# Nanobody substitutions against a redoxin domain

The target is a redoxin domain-containing protein from Chloroflexota. Its site combined polar and nonpolar surfaces, largely on helices, with strand and loop residues alongside.

Target sequence: MATNSVQIGAPAPAFQLTALGSKRTISLEHCRNTALLLVFHDQNSVADVQAMQEAVRMRYPDASRLLTPSVVNMSAVPVFLRSVAEQVMQSAYAKAADAMPPGLDVADYVVILLDWDGAVSKRYNARKISNAPLLTLIDGAGIVRGVHQGGDLTTAALTMLEGVVPLAD

Starting nanobody: QVQLQESGGGLVQSGGSLRLSCAASRNIDSSHTMGWYRQAPGNQRELVASITKDGVTNYVDSVKGRFTISRDIAENTVYLQMNSLNPEDTAVYYCKGYESILYVGIPYWGKGTQVTVSS

Here is the predicted structure of the unmutated complex.
């Protein structure tokens, strides 16, 4: 077993990652009092994950109460290609922002954390995520409240969030 | 740019059925997830149904058992079969897809098709 620190009721493993696009820093300390629904996934599940994140944001619209960051393991990208990969992803992020319906802010809906050396993915035991994204719910106090891996992401996410994050006012 | 075109909307009496189609121009299947959304006047656009690359379907509770999403990969088309329609289903229905570039999904929306359910 890679980690005893990803158990319901236990403190979540520490991490600090930078979001694509906004360049905001995301960490447990930076996000005190904000719940985090981390989604570990690969290229195969992008659309499924974004659809889930959209559904969650509709139910929980207050970004101060809940963020739904994607965590993507970039360790397979050679160091000399990281700048190119980031530029390509930044261009795609800008196109996604232009495609948002009026009144929606892409920075609130698309939070993608780049795990360049794969250390955060390893710490959270994000294995075999091809077609089976891993959800980890962390409350505002940094405690793991739910874990799910597999399909039915939207149902799993909404089920885990109930009773952990206050409903929209 | 990839374009999505919905068709099959119209006026139908309560209890009736309609089949919506969403034809994509190219490469929309590379995003692997397609969905139907709807927007009634004065409301936000809401998810109705989605279908993943592996054929897993999701539905909002209000349409479960009445609506079926499906796809025809060879024709690059997604369908929404709507049965047992009621006036609350009246809305503009939008098809949505994604084009994935690395880990970023770029959403593409159709222009929408009106569905009106009369009493």
């Amino acid at each position: 077993m890679a980690t005893n620190s990803v158990q319901i009721g236990a403190p979540a493993p520490a991490f600090q990652l930078t979001a694509l696009g906004s360049k905001r820093t995301i960490s447990l300390e930076h996000c005190r009092n904000t719940a985090l629904l981390l989604v570990f996934h690969d290229q195969n599940s992008v659309a499924d994950v974004q659809a889930m994140q959209e559904a969650v944001r509709m139910r929980y619209p207050d970004a101060s109460r809940l963020l739904t960051p994607s965590v993507v393991n970039m360790s397979a990208v050679p160091v000399f290609l990281r700048s190119v990969a980031e530029q390509v992803m930044q261009s795609a992020y800008a196109k996604a922002a232009d495609a948002m319906p009026p009144g929606l802010d892409v920075a609130d809906y698309v939070v993608i954390l780049l795990d360049w050396d794969g250390a955060v993915s390893k710490r959270y035991n994000a294995r075999k995520i091809s077609n089976a994204p891993l959800l980890t719910l962390i409350d505002g106090a940094g405690i793991v409240r739910g874990v799910h891996q597999g399909g039915d992401l939207t149902t799993a996410a909404l089920t885990m969030l109930e009773g952990v994050v206050p409903l929209a006012d | 740019q990839v374009q999505l075109q919905e068709s099959g909307g119209g006026l139908v009496q309560s209890g009736g059925s309609l089949r919506l189609s969403c034809a994509a121009s190219r490469n929309i299947d590379s995003s692997h997830t397609m969905g139907w959304y709807r927007q009634a006047p004065g409301n936000q656009r809401e998810l109705v149904a989605s279908i993943t690359k592996d054929g897993v379907t999701n539905y909002v509770d209000s349409v479960k058992g009445r609506f079926t999403i499906s796809r025809d990969i060879a024709e690059n088309t997604v369908y929404l079969q709507m049965n047992s329609l009621n006036p609350e289903d009246t809305a503009v229905y939008y098809c949505k897809g994604y084009e994935s570039i690395l880990y970023v999904g770029i959403p593409y929306w159709g222009k929408g098709t009106q569905v009106t359910v009369s009493s």

Numbering is sequential along each chain. Every structure and outcome here was computed, and none was measured.

## 1. Thr33Ala/Asn58Tyr

Binder Thr33, in CDR1, touched target Ala47 and hydrogen-bonded to Asp48, while Asn58, in CDR2, had no lasting partner. As I read the prediction, the pair was a large gain for binding, and it became the running best.

Ala33 kept both neighbours without the hydrogen bond, and Tyr58 reached target Thr154 and Leu158. Binder Tyr37 also gained target Met58. The added nonpolar contact plausibly helped, though neither substitution was tested alone.

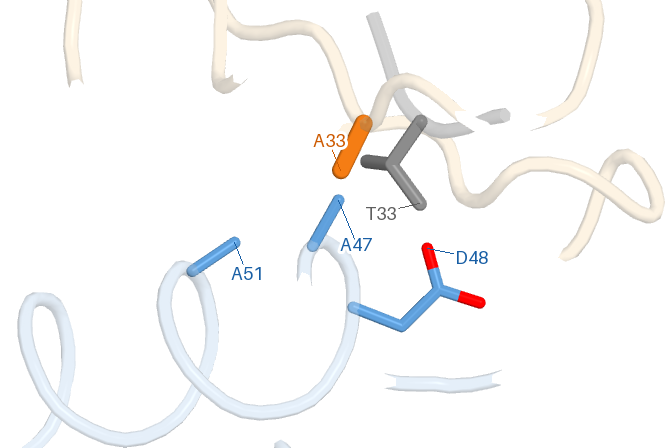
Thr33Ala beside target Ala47, Asp48 and Ala51, with the old side chain gray, the new one orange and target residues blue. The close-ups each come from a single predicted structure, whose polar contacts are dashed; the discussion ignores those that don't recur across predictions.

## 2. Asp54Tyr/Tyr98Phe

Binder Asp54 grazed target Asn131. Tyr98, in CDR3, lay against target Ala47, Gln50 and Ala51 and hydrogen-bonded to Glu54. Together, these substitutions disfavored predicted binding and were dropped.

Tyr54 hydrogen-bonded to Asn131, while binder Lys53 lost its own bond there. Phe98 preserved the ring's contacts but had no hydroxyl for Glu54, which may explain the decline.

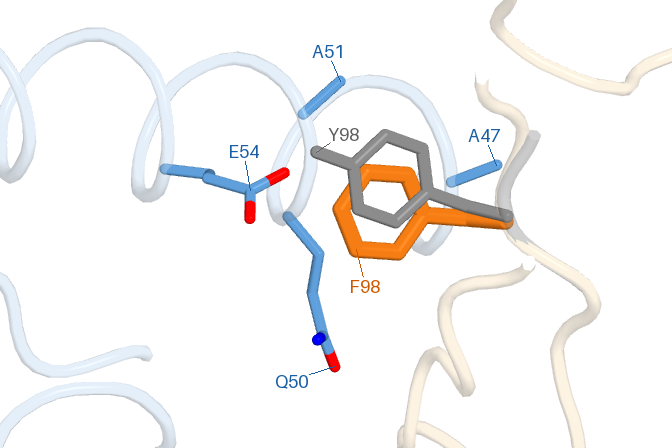
Tyr98Phe with target Ala47, Gln50, Ala51 and Glu54.

## 3. Ala33Tyr/Thr52Trp/Gly105Thr

Binder Ala33 sat against target Ala47 and Asp48, Thr52 touched Asp48, and the Gly105 backbone hydrogen-bonded to Gln50. The computed effect on binding was strongly unfavorable, and the running best stood.

The mutant could not be placed reliably on the target. All three side chains had grown at close contacts, so I suspect crowding.

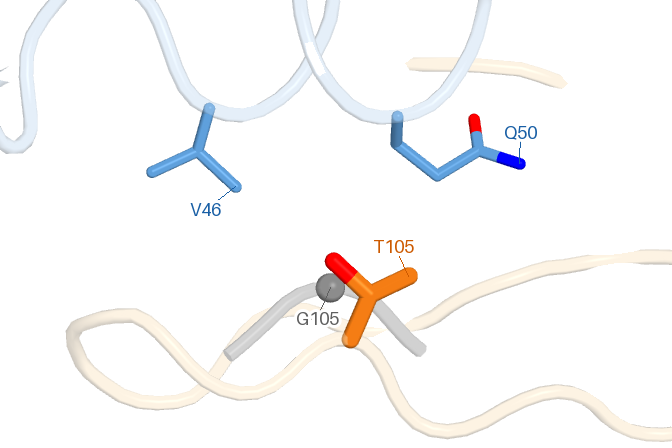
Gly105Thr with target Val46 and Gln50.

## 4. Ala33Asn/Ile101Thr/Leu102Met

Binder Ala33 adjoined target Ala47 and Asp48; in CDR3, Ile101 touched target Ala92, and Leu102 met Val88 and Met89. Per the model, this combination probably lowered affinity, so it was not kept.

Asn33 exchanged Asp48 for Ala51, Thr101 retained Ala92, and Met102 added Ala85. However, binder Lys53 lost its backbone hydrogen bond to Asp48, and Tyr103 lost Met89. Putting polar groups against alanines may also have been costly.

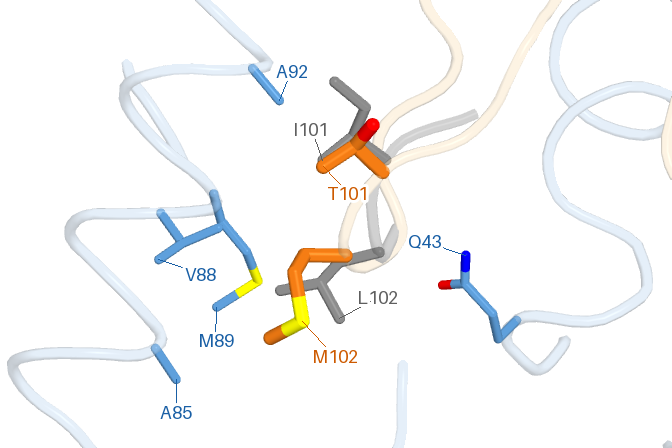
Leu102Met and Ile101Thr with target Ala85, Val88, Met89 and Ala92.

## 5. Tyr58Val/Tyr98Glu/Val104Thr

Binder Tyr58 covered target Thr154 and Leu158, Tyr98 bonded to Glu54, and Val104 nestled among Met89, Ala92 and Ile112. Against this mutant, the running best was predicted to remain much the better binder.

The nanobody shifted, bringing Val58 to target Ala55 and Met58. Glu98 made only glancing contacts, and Thr104 kept just Ala92. An acid near target Glu54 and a hydroxyl in a hydrophobic pocket were both likely liabilities.

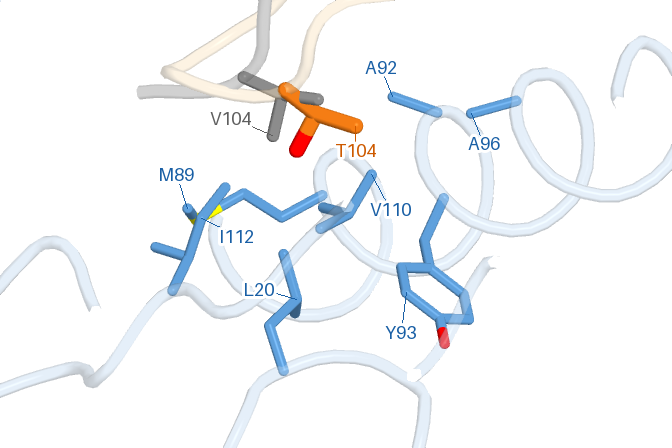
Val104Thr with target Met89, Ala92, Tyr93 and Ile112.

## 6. Tyr103Val/Val104Leu/Ile106Met

Binder Tyr103 spanned target Asp42, Gln43, Val72, Met74 and Met89. Val104 occupied its pocket, and Ile106 rested against Ala92 and Lys95. Computationally, the mutant bound far less well than the running best and was discarded.

No dependable docking emerged. Removing the broad Tyr103 ring was a plausible cause, although its neighbours changed too.

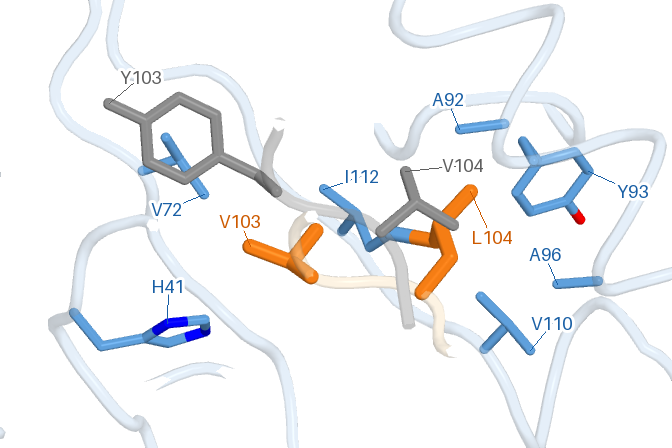
Tyr103Val and Val104Leu with target His41, Val72, Ala92 and Ile112.

## 7. Lys53Thr/Val104Leu

Binder Lys53 touched target Asn44 and hydrogen-bonded to Asn131 and, through its backbone, Asp48. Val104 contacted Met89, Ala92 and Ile112. To my eye, the prediction showed a large loss for binding, leaving the running best unchanged.

Thr53 added a hydrogen bond to Asp48 but gave up both asparagines, while Leu104 traded Met89 for Tyr93. Losing lysine's reach and its positive charge near Asp48 could have mattered, as could leucine's different shape.

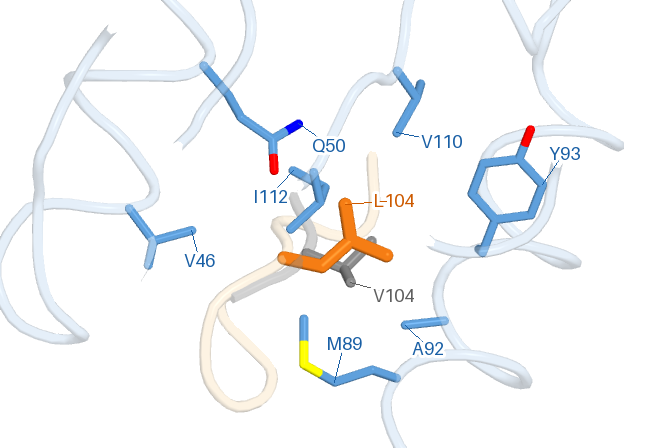
Val104Leu with target Met89, Ala92, Tyr93 and Ile112.

## 8. Thr52Ser/Gly105Ala

Binder Thr52 leaned on target Asp48, and Gly105 offered only a backbone hydrogen bond to Gln50. These substitutions favored predicted binding, and the mutant became the running best.

Ser52 only brushed Asp48. Ala105 preserved the backbone bond and added contact with target Val46 and Gln50. Its methyl group probably filled a small gap, which might not have accommodated the threonine tried earlier, though Ser52 may share the credit.

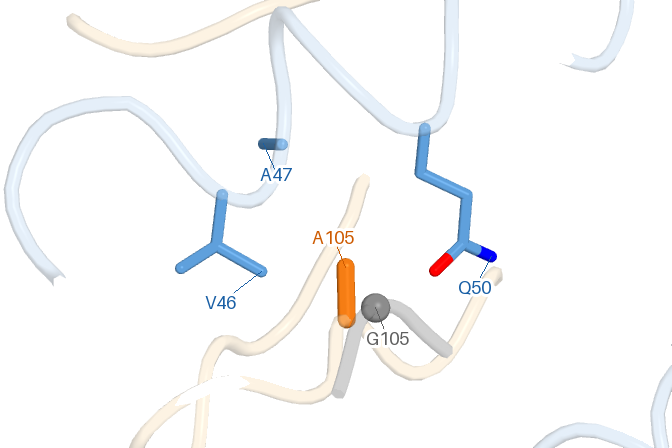
Gly105Ala with target Val46, Ala47 and Gln50.

## 9. His32Arg/Tyr98Leu/Leu102Met

Binder His32 skimmed target Ala47, Tyr98 stretched from Ala47 to Glu54, and Leu102 now touched Ala85, Val88 and Met89. The modelled effect on binding was very unfavorable, and nothing was carried forward.

Arg32 found no stable partner, and Met102 reproduced leucine's contacts. Leu98 lost target Ala51 and Glu54, making the missing tyrosine the likeliest explanation.

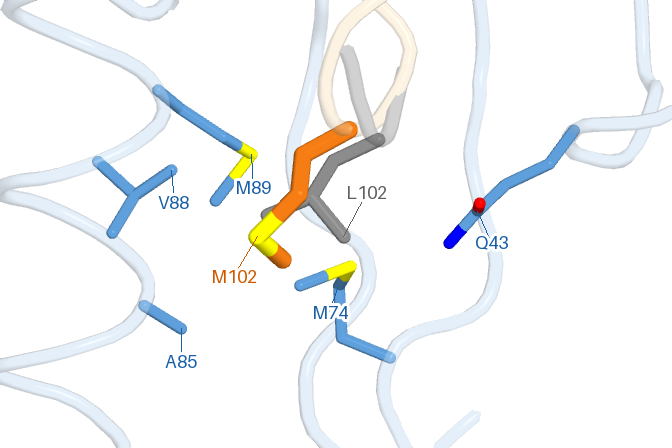
Leu102Met with target Ala85, Val88 and Met89.

## 10. Ala33Leu/Tyr58Gln

Binder Ala33 fitted against target Ala47 and Asp48, and Tyr58 against Thr154 and Leu158. According to the model, the pair probably lowered affinity sharply, and it was set aside.

Leu33 held no consistent contact, and Gln58 retained only Thr154. Binder Tyr37 lost target Met58, and Val56 lost Asp152. Leucine was perhaps too bulky here, and glutamine a poor cover for Leu158.

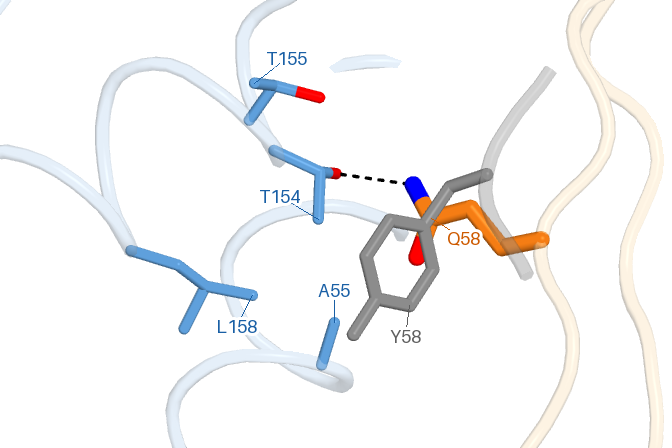
Tyr58Gln with target Ala55, Thr154, Thr155 and Leu158.

## 11. Tyr98Gln/Pro107Leu

Binder Tyr98 lay along the helix bearing target Glu54, while Pro107 touched target Ala96 and Ala99. The running best was expected to outperform this mutant by a wide margin and stayed in place.

Gln98 kept only Ala47 and Gln50, and Leu107 made merely marginal contacts. Glutamine apparently could not replace the ring, and removing proline may have loosened CDR3.

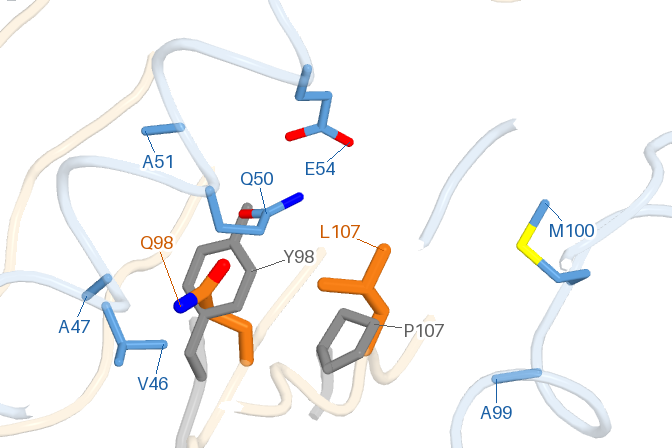
Tyr98Gln and Pro107Leu with target Ala47, Gln50, Glu54 and Ala99.

## 12. Lys96Tyr/Tyr98Thr

Both binder residues engaged target Glu54, Lys96 through a salt bridge and Tyr98 through a hydrogen bond. In the calculation, the mutant bound much less favorably than the running best, which was retained.

The nanobody moved, leaving Tyr96 without a regular partner and Thr98 just grazing Gln50. Removing both interactions with Glu54 probably released an anchor.

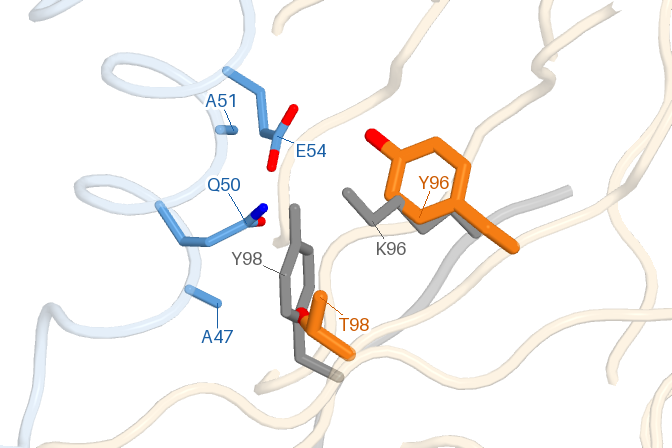
Tyr98Thr and Lys96Tyr with target Ala47, Gln50, Ala51 and Glu54.

## 13. Tyr103Thr/Pro107Ile

Binder Tyr103 reached from target Asp42 and Gln43 to Val72, Met74 and Met89; Pro107 met Ala96 and Ala99. I read the computed result as a large loss for binding, and neither substitution was kept.

Thr103 held only Val72 and Met89, and Ile107, like leucine before it, hardly engaged the target. Threonine seemed too short to span tyrosine's site, though the lost proline may also have contributed.

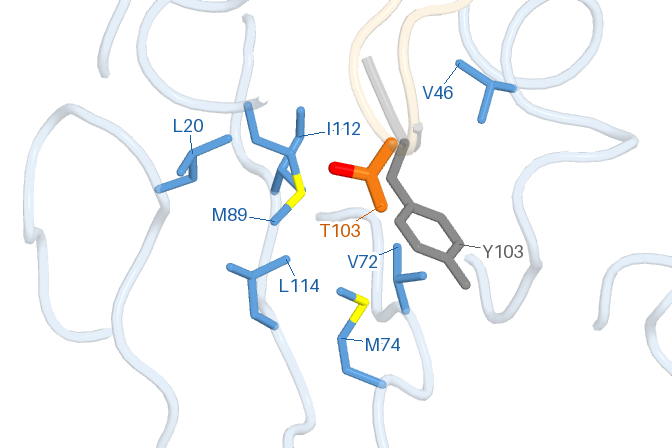
Tyr103Thr with target Val72, Met74 and Met89.

## 14. Ser52Asp/Val104Phe

Binder Ser52 lightly touched target Asp48, and Val104 sat among Met89, Ala92, Tyr93 and Ile112. These substitutions strongly disfavored predicted binding and were not adopted.

Asp52 put negative charge beside target Asp48, which binder Asp54 now also approached. Phe104 additionally reached target Leu20, Ala96 and Val110, but binder Leu102 lost Ala85 and Tyr103 lost Met74. Repulsion, displacement of the loop, or both probably outweighed the extra contacts.

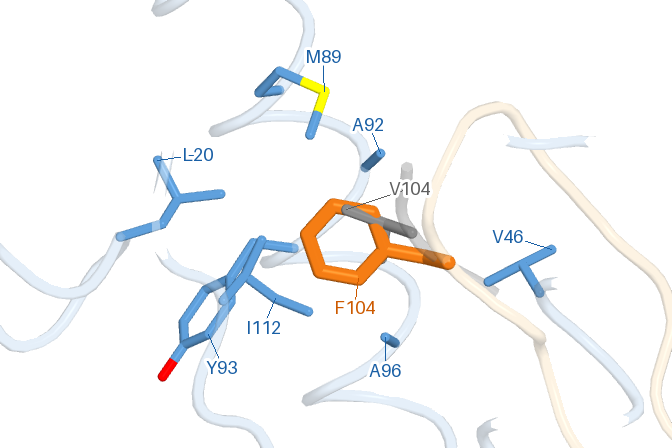
Val104Phe with target Leu20, Met89, Ala92, Tyr93, Ala96 and Ile112.

## 15. His32Asn/Asp54Gly/Ser100Thr

All three binder residues made faint contacts: His32 with target Ala47, Asp54 with Asn131, and Ser100 with Val46 and Ala47. The predicted effect on binding was favorable, and the mutant became the running best.

Asn32 remained peripheral and Gly54 had no settled contact, but Thr100 lay firmly against Val46 and Ala47. Binder Lys53 exchanged its Asn131 hydrogen bond for one to the Asn44 backbone, and Tyr37 lost its bond to target Glu54. The added methyl group and the removal of an acid near Asp48 may both have helped.

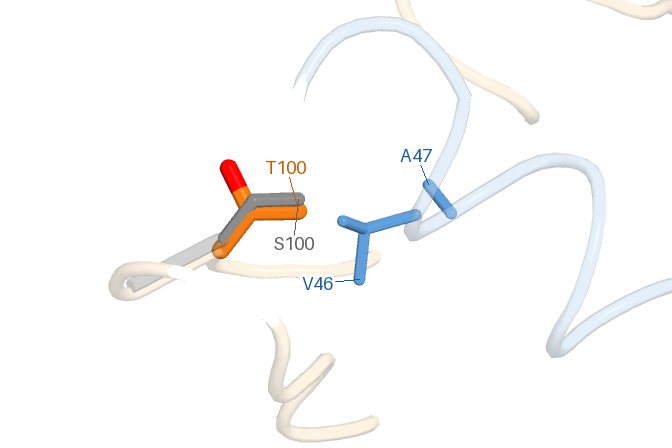
Ser100Thr with target Val46 and Ala47.

## What the target wants from a binder

The best design overall was mutant 15, carrying His32Asn/Thr33Ala/Thr52Ser/Asp54Gly/Asn58Tyr/Ser100Thr/Gly105Ala. It was predicted to bind far better than the starting nanobody, with a confidently modelled interface.

Final sequence: QVQLQESGGGLVQSGGSLRLSCAASRNIDSSNAMGWYRQAPGNQRELVASISKGGVTYYVDSVKGRFTISRDIAENTVYLQMNSLNPEDTAVYYCKGYETILYVAIPYWGKGTQVTVSS

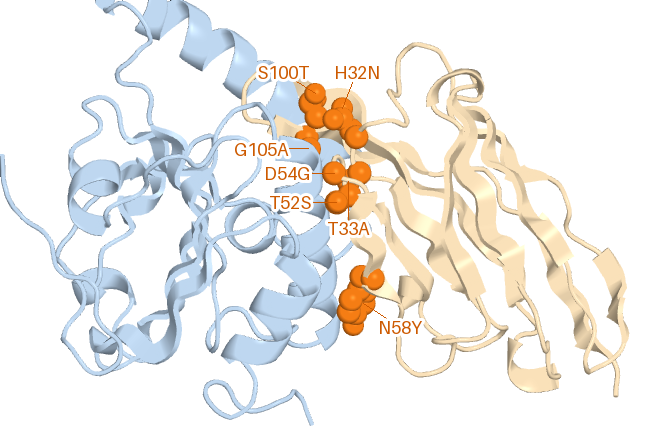
The final complex, with the target pale blue, the binder pale orange and side chains that differ from the start as orange spheres.

Since substitutions always came in groups, individual preferences remain inferences. The predictions favor a CDR3 that carries most of the interface. Binder Lys96 and Tyr98 supply a positive charge and an aromatic hydroxyl to target Glu54, and Tyr103 spans the surface around Val72 and Met74. Binder Ile101, Leu102, Val104, Ile106 and Pro107 provide nonpolar cover from target Ala85 to Ala99.

Around target Val46 to Gln50, the predictions favor small binder side chains: Ala33, Ser52, Thr100 and Ala105. They also favor the long reach of binder Lys53 toward target Asn44, and an aromatic ring at binder position 58 against Thr154 and Leu158.

They argue against acids near target Asp48 or Glu54, bulk at binder positions 33 and 52, larger or more polar replacements for Val104, and giving up Pro107 or the tyrosines at 58, 98 and 103.